# Side-chain preferences at a minibinder interface with a DUF4389 protein

The starting design was an 86-residue helical minibinder directed against a bacterial DUF4389 domain-containing protein.

Target sequence: MDGPDNTRDGFKASRSQIGIRLLYTLFYLLVFELLKTTVQLCTLFQYGHLLIVRGANDPVRNFSNRVIAYAYQVMRFITLNGNERPFPFTDLPPELEPPAARVHFD

Starting binder sequence: PIEIIKKMLLYIPMKLVLDFADNMKPEIDENMPEDEKKELKKLKKKLEKSIKSGKIDKEAYKIMKKILKILIKFFIKVIIKKAEEN

Predicted starting complex, target first:
């Protein structure tokens, strides 16, 4: 019963392997700050664009939608909910959902 | 190990800027002057080549910043043009 199924610890790994994942996690915490900043800039740009032009910028909507997918993967990794190392160790993920067809303000 | 971390931290924003430029291509093709389009293409190629060769250094970072500056200036022009049409 002690085989690979020791779920109380939730680990198959030695303390050195946990330490290695901690190092990756510290790196991805920095990446997450970059992604947070990117989202904030996209948001500020979009609302500036909306107020001046009365319409959303679709290219920026599409870009930010892809940033969301990458940020999601990073968050899953750093919270131990995903095991695949996000970009740059793997390719950028596909979008989670397509952008909404229309932006509503009602 | 510090040099590897620096390269990775520079690579991610470079990739994001290139991806941003790619998403902007319809607006760029329609609204950007040809001379700026040529420079943007040249800088994108230089940055992509630098990344492929593994030269993720200060020179590549400068190229990324030039690309971003062109894109930001372009977007300001597009917003002003659209505001004038409204």
């Amino acid at each position: 019963m002690d085989g690979p199924d020791n779920t109380r610890d939730g680990f198959k790994a030695s303390r050195s392997q946990i330490g290695i994942r901690l190092l990756y996690t510290l790196f991805y915490l920095l990446v997450f700050e970059l992604l947070k900043t990117t989202v904030q800039l996209c948001t500020l740009f979009q609302y500036g664009h909306l107020l001046i032009v009365r319409g959303a910028n679709d290219p920026v909507r599409n870009f930010s939608n892809r940033v969301i997918a990458y940020a999601y993967q990073v968050m899953r990794f750093i919270t131990l909910n995903g095991n695949e190392r996000p970009f740059p160790f793997t390719d950028l993920p596909p979008e989670l959902e397509p952008p909404a067809a229309r932006v509503h303000f009602d | 190990p510090i040099e590897i971390i620096k390269k990775m931290l520079l690579y991610i924003p470079m990739k994001l800027v290139l991806d941003f430029a790619d998403n902007m291509k319809p607006e760029i093709d329609e609204n950007m002057p040809e001379d700026e389009k040529k420079e943007l293409k040249k800088l994108k190629k230089k940055l992509e080549k630098s990344i492929k060769s593994g030269k993720i250094d200060k020179e590549a970072y400068k190229i990324m910043k030039k690309i971003l500056k062109i894109l930001i200036k372009f977007f300001i022009k597009v917003i002003i043009k659209k505001a004038e049409e409204n």

The binder's first helix lay along a largely hydrophobic target surface, running from Phe27, Phe87 and Phe89 past Leu34 to Phe63 and Arg66. Its third helix met the target's Phe45, His49, Ile52 and Val53. All structures, and all gains, losses and ties described here, were calculated rather than measured. Each candidate carried substitutions in the binder and was compared with the template, the best design up to that point.

## The first helix and its neighbors around target Arg66

The first candidate combined Leu16→Asn, Asp19→Trp and Glu27→Trp. Leu16 had rested on target Leu34, Asp19 had formed a salt bridge with target Arg66, and Glu27 had grazed target Asn57 and Pro59. Computed binding fell sharply, and no reliable complex emerged. Losing a hydrophobic contact and a charge pair together may have been responsible.

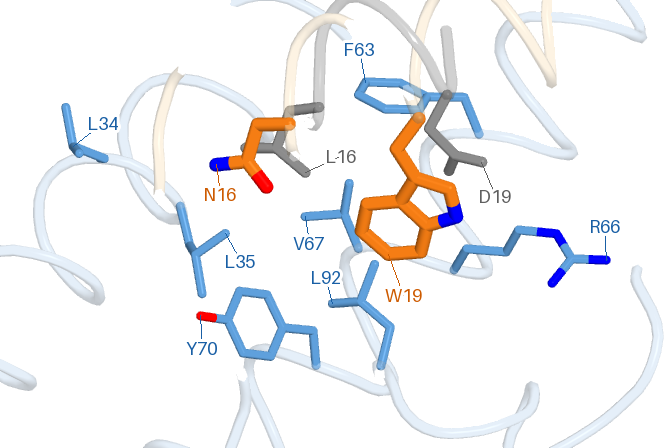
Leu16→Asn and Asp19→Trp near target Leu34, Phe63 and Arg66, with old side chains gray, new ones orange and target residues blue. Each close-up shows one of several predicted models, with close polar atoms joined by dashes; the text counts only contacts that most of the models share.

Asp19→Glu lengthened the partner of target Arg66, while Phe75→Gln replaced a ring lying against target Phe45. The modelled interaction became much stronger, and this candidate became the template. Glu19 kept the salt bridge and reached target Phe63 and Leu92; Gln75 still met Phe45 and added a hydrogen bond to target Asn57. Binder Leu16 shifted from target Leu34 to Phe63. Either the acid's longer reach or the new hydrogen bond could have contributed.

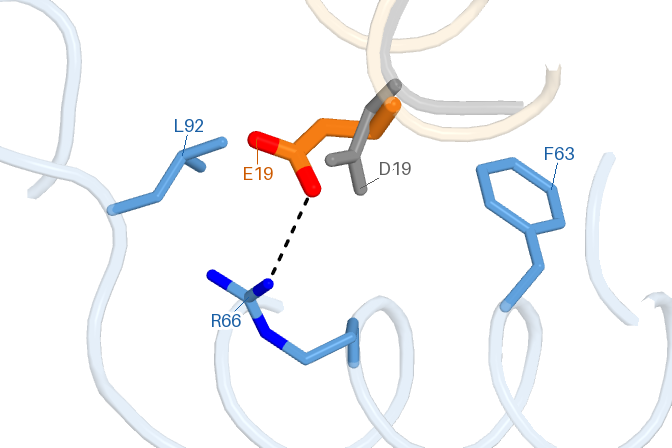
Asp19→Glu beside target Phe63, Arg66 and Leu92.

Next came Tyr11→Phe, at a contact with target Phe87 and Pro88, and Asn23→Asp, against target Asn62 and Phe63. Computed binding was essentially unchanged, and the template stayed. Phe11 preserved the ring contacts, suggesting that the hydroxyl was dispensable. Asp23 added a salt bridge to Arg66 and a hydrogen bond to the Phe63 backbone, perhaps offset by the cost of desolvating its charge.

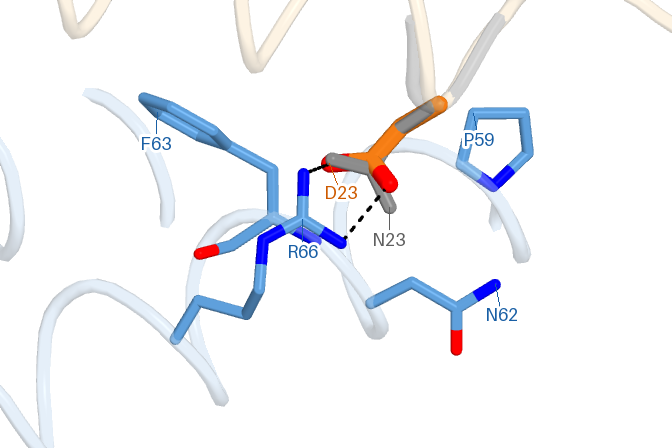
Asn23→Asp among target Pro59, Asn62, Phe63 and Arg66.

Met8→Glu, Glu19→Gln and Gln75→Lys altered three charges. Met8 had contacted target Phe27, Pro88 and Phe89, Glu19 had paired with target Arg66, and Gln75 had hydrogen-bonded to target Asn57. The combination was predicted to impair binding severely, leaving the binder's placement uncertain. An acid among aromatic rings and the removal of the arginine's partner were both plausible causes.

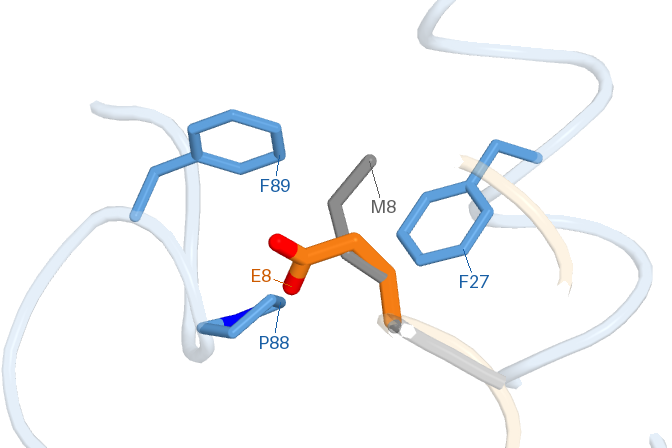
Met8→Glu near target Phe27, Pro88 and Phe89, with the candidate superimposed on the template's pose.

Glu19→Arg reversed the charge facing target Arg66. It came with Glu27→Leu and Ala83→Val, whose original residues had only brushed target Pro59 and Ile52, respectively. This candidate was inferior by the score. Leu27 settled against Pro59 and Val83 remained marginal, while Arg19 placed a positive charge beside Arg66. Repulsion probably contributed, although binder Lys15, Leu16 and Asn86 also lost contacts.

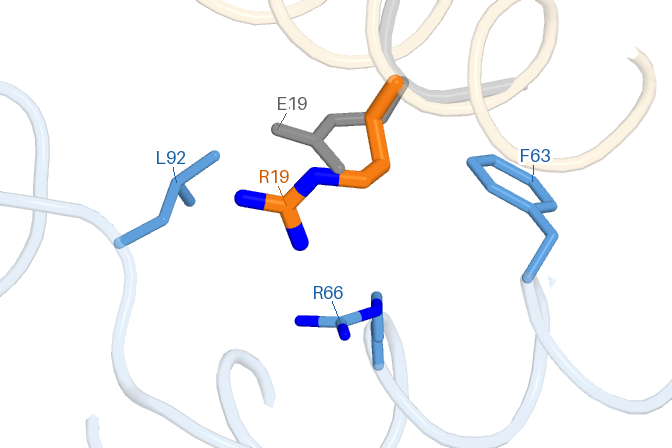
Glu19→Arg next to target Phe63, Arg66 and Leu92.

## The two ends of the first helix

Met8→Trp and Leu9→Gln changed residues that shared target Phe27, with Leu9 also touching target Leu30. Asn23→Met changed the contact with target Asn62 and Phe63. Computed binding went down steeply. Trp8 retained methionine's partners and Met23 additionally reached target Pro59, but Gln9 made no lasting contact. The loss of leucine's hydrophobic packing was the most visible explanation, though it was not tested alone.

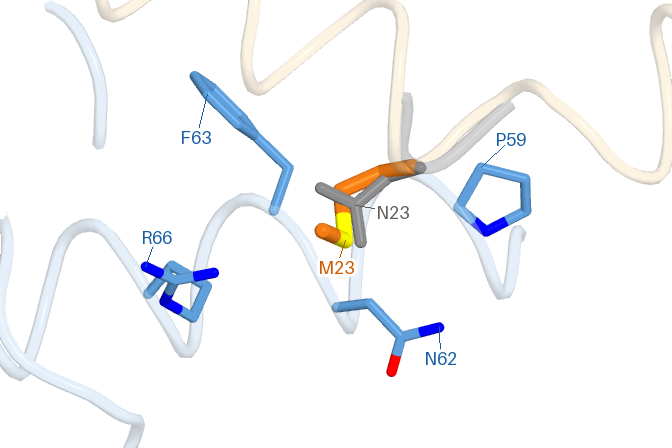
Asn23→Met facing target Pro59, Asn62, Phe63 and Arg66.

Another candidate joined Pro13→Gly, Asn23→Gln and Glu27→Asp. Pro13 and Glu27 had lightly touched target Leu34 and Pro59, respectively, and Asn23 had lain against target Asn62 and Phe63. These substitutions were expected to enhance affinity and entered the template. Gln23 extended to Pro59, Asp27 remained peripheral, and Gly13 made no stable contact. Binder Leu9 gained target Val31 and binder Ile12 gained target Tyr70, although contacts with target Leu92 disappeared. Removing proline may have let the helix settle differently.

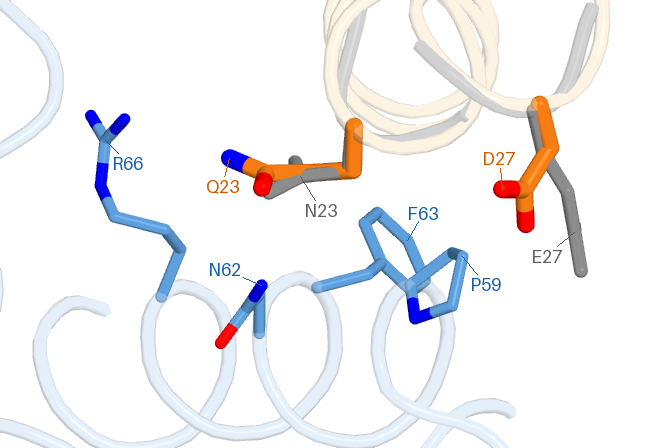
Asn23→Gln and Glu27→Asp near target Pro59, Asn62, Phe63 and Arg66.

Tyr11→Trp enlarged the ring on target Phe87 and Pro88, and Leu16→Met replaced a contact with target Phe63. The modelled interaction weakened. Met16 still met Phe63, but Trp11 kept only Pro88, and binder Ile12 lost target Leu34 and Tyr70. The new side chains may have displaced this stretch of helix.

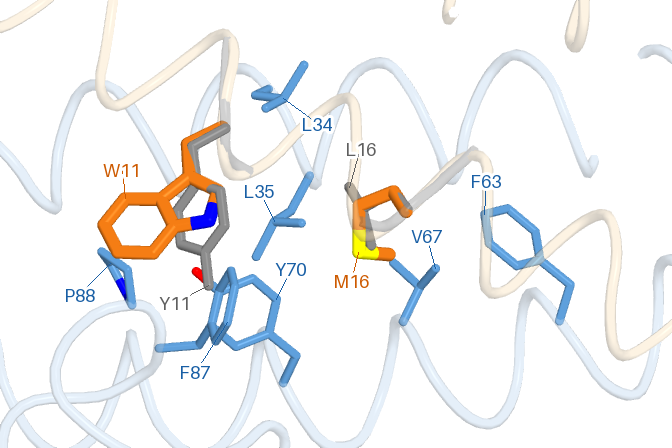
Leu16→Met and Tyr11→Trp near target Leu34, Phe63, Tyr70, Phe87 and Pro88.

## The third helix and the flanking contacts

Lys82→Arg and Ala83→Glu involved residues that had, respectively, leaned on target Val53 and skimmed target Ile52. The candidate was level with the template by the score and was not retained. Arg82 kept Val53 and Glu83 engaged Ile52 more fully, while binder Gln23 lost target Pro59. This edge appeared to accommodate long, charged side chains without benefiting from them.

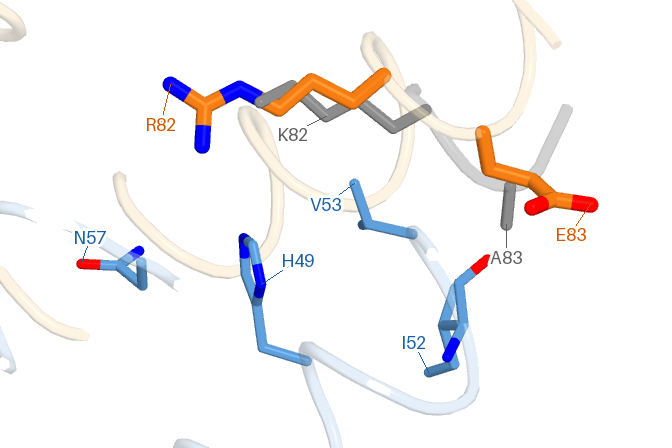
Lys82→Arg and Ala83→Glu alongside target His49, Ile52 and Val53.

Asp27→Ser was paired with Gln75→Tyr. Asp27 had made a glancing contact with target Pro59, and Gln75 had touched target Phe45 and hydrogen-bonded to Asn57. The pair was expected to reduce affinity. Ser27 fell out of contact, whereas Tyr75 kept both interactions and added packing against target Asn57 and Val60. These contacts did not readily explain the decline.

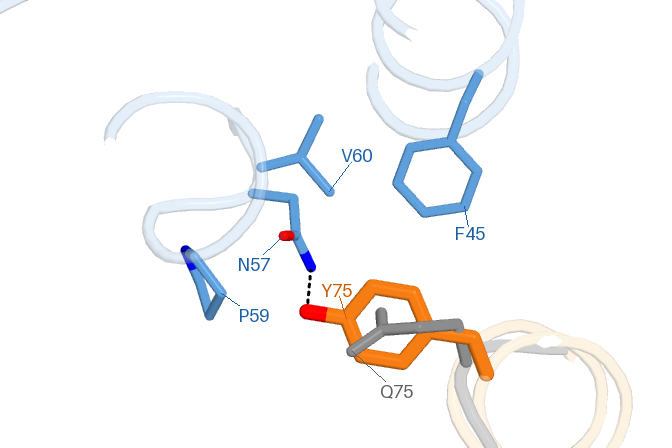
Gln75→Tyr among target Phe45, Asn57, Pro59 and Val60.

Met8→Val, Ile12→Trp and Asn86→Val spanned both ends of the binder. Met8 had met target Phe27 and Phe89; Ile12 had nestled among target Val31, Leu34, Tyr70, Phe87 and Pro88; and Asn86 had hydrogen-bonded to the target's Ile52 backbone. Computed binding dropped greatly, with no dependable binding arrangement. Tryptophan may have been too bulky for the enclosed site, while valine could match neither methionine's reach nor asparagine's side-chain hydrogen bonding.

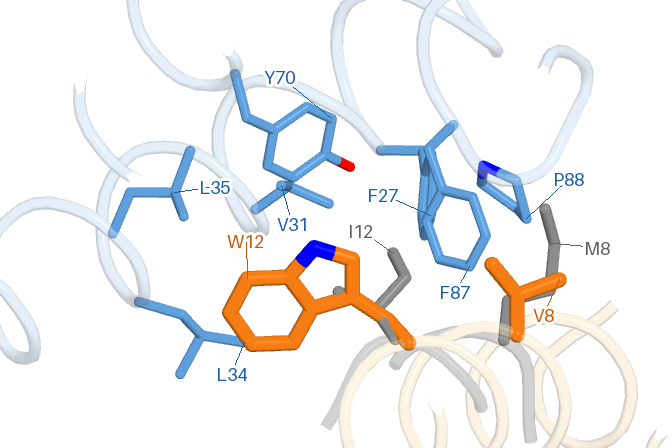
Ile12→Trp and Met8→Val against target Phe27, Val31, Leu34, Tyr70, Phe87 and Pro88.

Gln75→Lys, Ile79→Trp and Lys82→Phe remodelled the third helix. Gln75 had engaged target Phe45 and Asn57, Ile79 target Phe45, His49 and Ile52, and Lys82 target Val53. Computed binding held about steady, so the template was kept. Trp79 added target Gly48 and a hydrogen bond to His49, and Phe82 added Ile52. Lys75 lacked the hydrogen bond to Asn57, but binder Asp27 formed one. Gains and losses may have cancelled, since binder Glu19 and Gln23 each lost some packing.

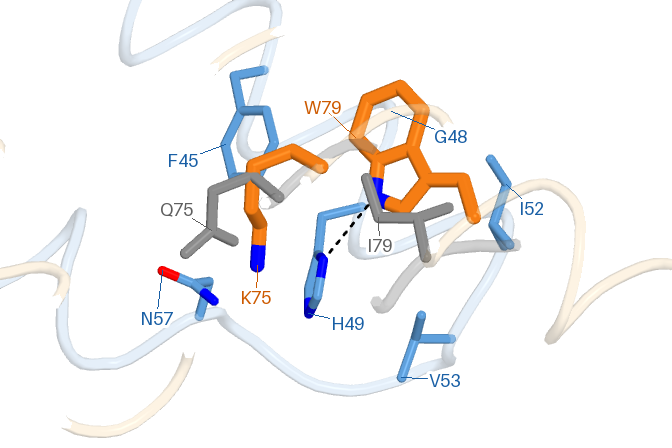
Ile79→Trp and Gln75→Lys near target Phe45, Gly48, His49, Ile52 and Asn57.

## Target Phe63 and the surrounding surface

Phe20→Val, Gln23→His and Gln75→Arg were introduced together. Phe20 had covered target Val60 and Phe63, Gln23 target Pro59, Asn62 and Phe63, and Gln75 target Phe45 and Asn57. The modelled interaction was far weaker, and the binder could not be placed with confidence. Valine, which is short and favors helices poorly, may have failed to reach Phe63, but the other substitutions could also have been responsible.

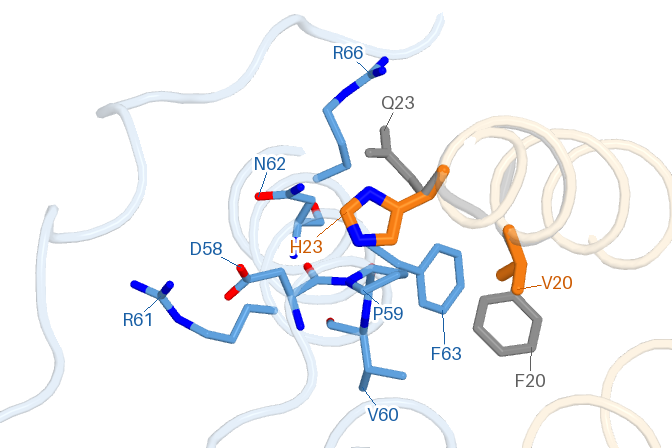
Gln23→His and Phe20→Val near target Pro59, Val60, Asn62 and Phe63, with the candidate overlaid on the template's pose.

Phe20→Leu, Ile79→Ala and Glu84→Ala all reduced side-chain size. Phe20 had contacted target Val60 and Phe63, Ile79 had contacted target Phe45, His49 and Ile52, and Glu84 had no regular partner. The set was predicted to improve binding and was carried forward. Leu20 retained Phe63, Ala79 only grazed target His49, Ile52 and Val53, and Ala84 stayed clear. Binder Met24 and Ala83 now rested on target Pro59 and Ile52, respectively, suggesting that less bulk allowed neighboring residues to approach.

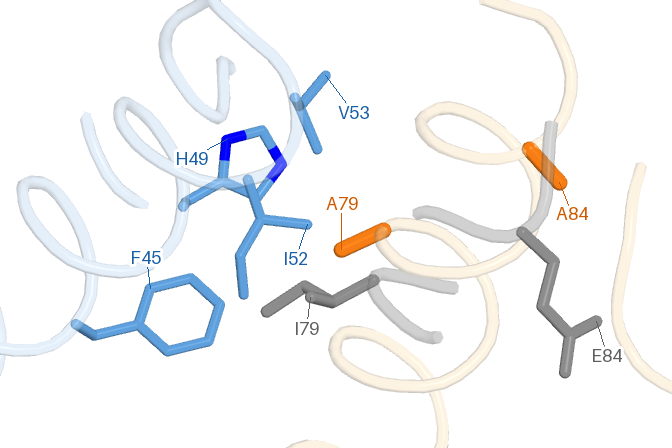
Ile79→Ala and Glu84→Ala, shown with target Phe45, His49, Ile52 and Val53.

Lys15→Gln changed a residue lying on target Phe87, and Ile72→Val one with no persistent target contact. Neither an increase nor a decrease in computed binding was evident, and the template stood. Gln15 kept Phe87 and Val72 remained uninvolved, so the ring probably needed lysine's methylene groups more than its charge.

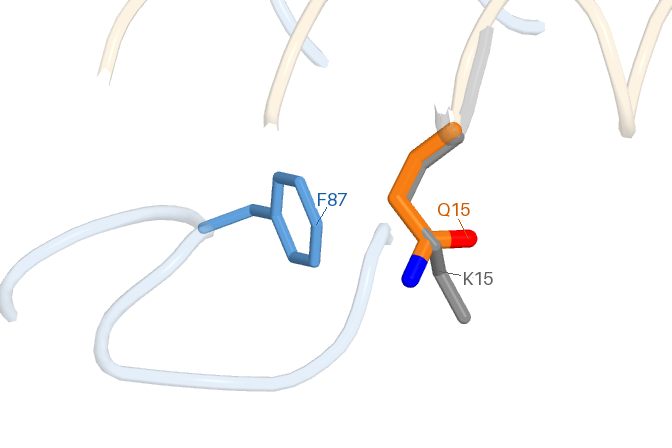
Lys15→Gln beside target Phe87.

Leu16→Asn, Met24→Gln and Lys82→Ile replaced residues contacting target Phe63, Pro59 and Val53, respectively. The candidate was markedly inferior by the score and yielded no trustworthy complex. Two nonpolar contacts had become amides, which probably suited this surface poorly. Both candidates containing Asn16 fared this way, although each carried other substitutions.

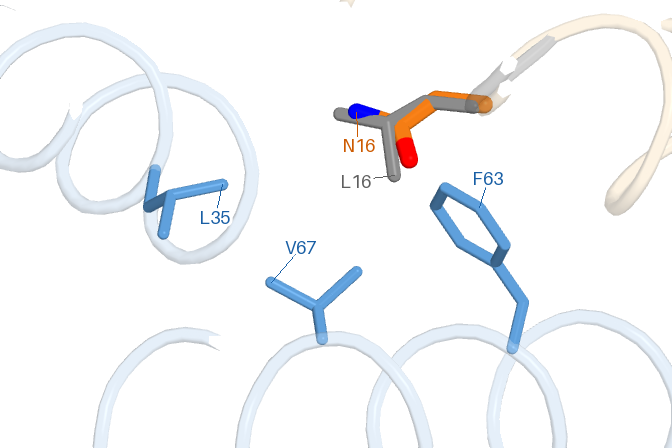
Leu16→Asn near target Leu35, Phe63 and Val67, with the candidate aligned to the template's pose.

## The resulting interface

The best design carried Pro13→Gly, Asp19→Glu, Phe20→Leu, Asn23→Gln, Glu27→Asp, Phe75→Gln, Ile79→Ala and Glu84→Ala. It was far superior to the starting design by the score, and its interface was predicted with confidence.

Best binder sequence: PIEIIKKMLLYIGMKLVLELADQMKPDIDENMPEDEKKELKKLKKKLEKSIKSGKIDKEAYKIMKKILKILIKFQIKVAIKKAAEN

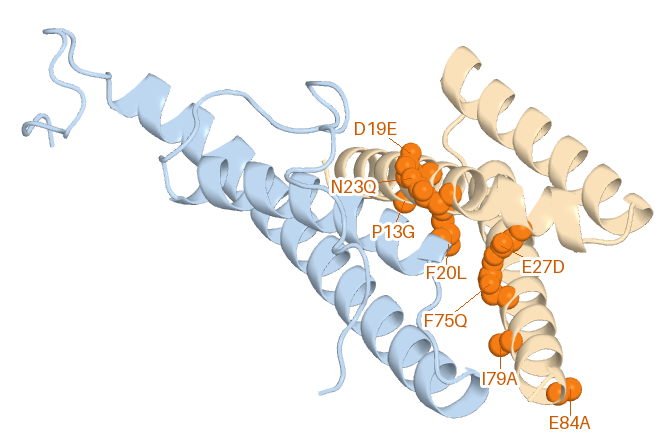
The whole final complex, with the target pale blue, the binder pale orange and side chains differing from the start as orange spheres.

Because substitutions were always combined, individual preferences remained inferences. The predictions favored medium-sized hydrophobic residues along the first helix: Met8 on target Phe27 and Phe89, Leu9 on target Leu30 and Val31, Ile12 between target Leu34, Tyr70 and Phe87, Leu16 and Leu20 on target Phe63, and Met24 on target Pro59. Tyrosine or phenylalanine suited binder position 11, against target Phe87 and Pro88.

Among polar residues, they favored Glu19 opposite target Arg66, Gln23 across target Pro59, Asn62 and Phe63, and Gln75 hydrogen-bonded to target Asn57. Binder positions 15, 79, 82 and 83 appeared more tolerant, with alanine sufficient at 79. The predictions argued against losing the acid at binder position 19, placing polar residues at 8, 9 or 16, shortening 20 to valine, and introducing tryptophan at 8, 11 or 12.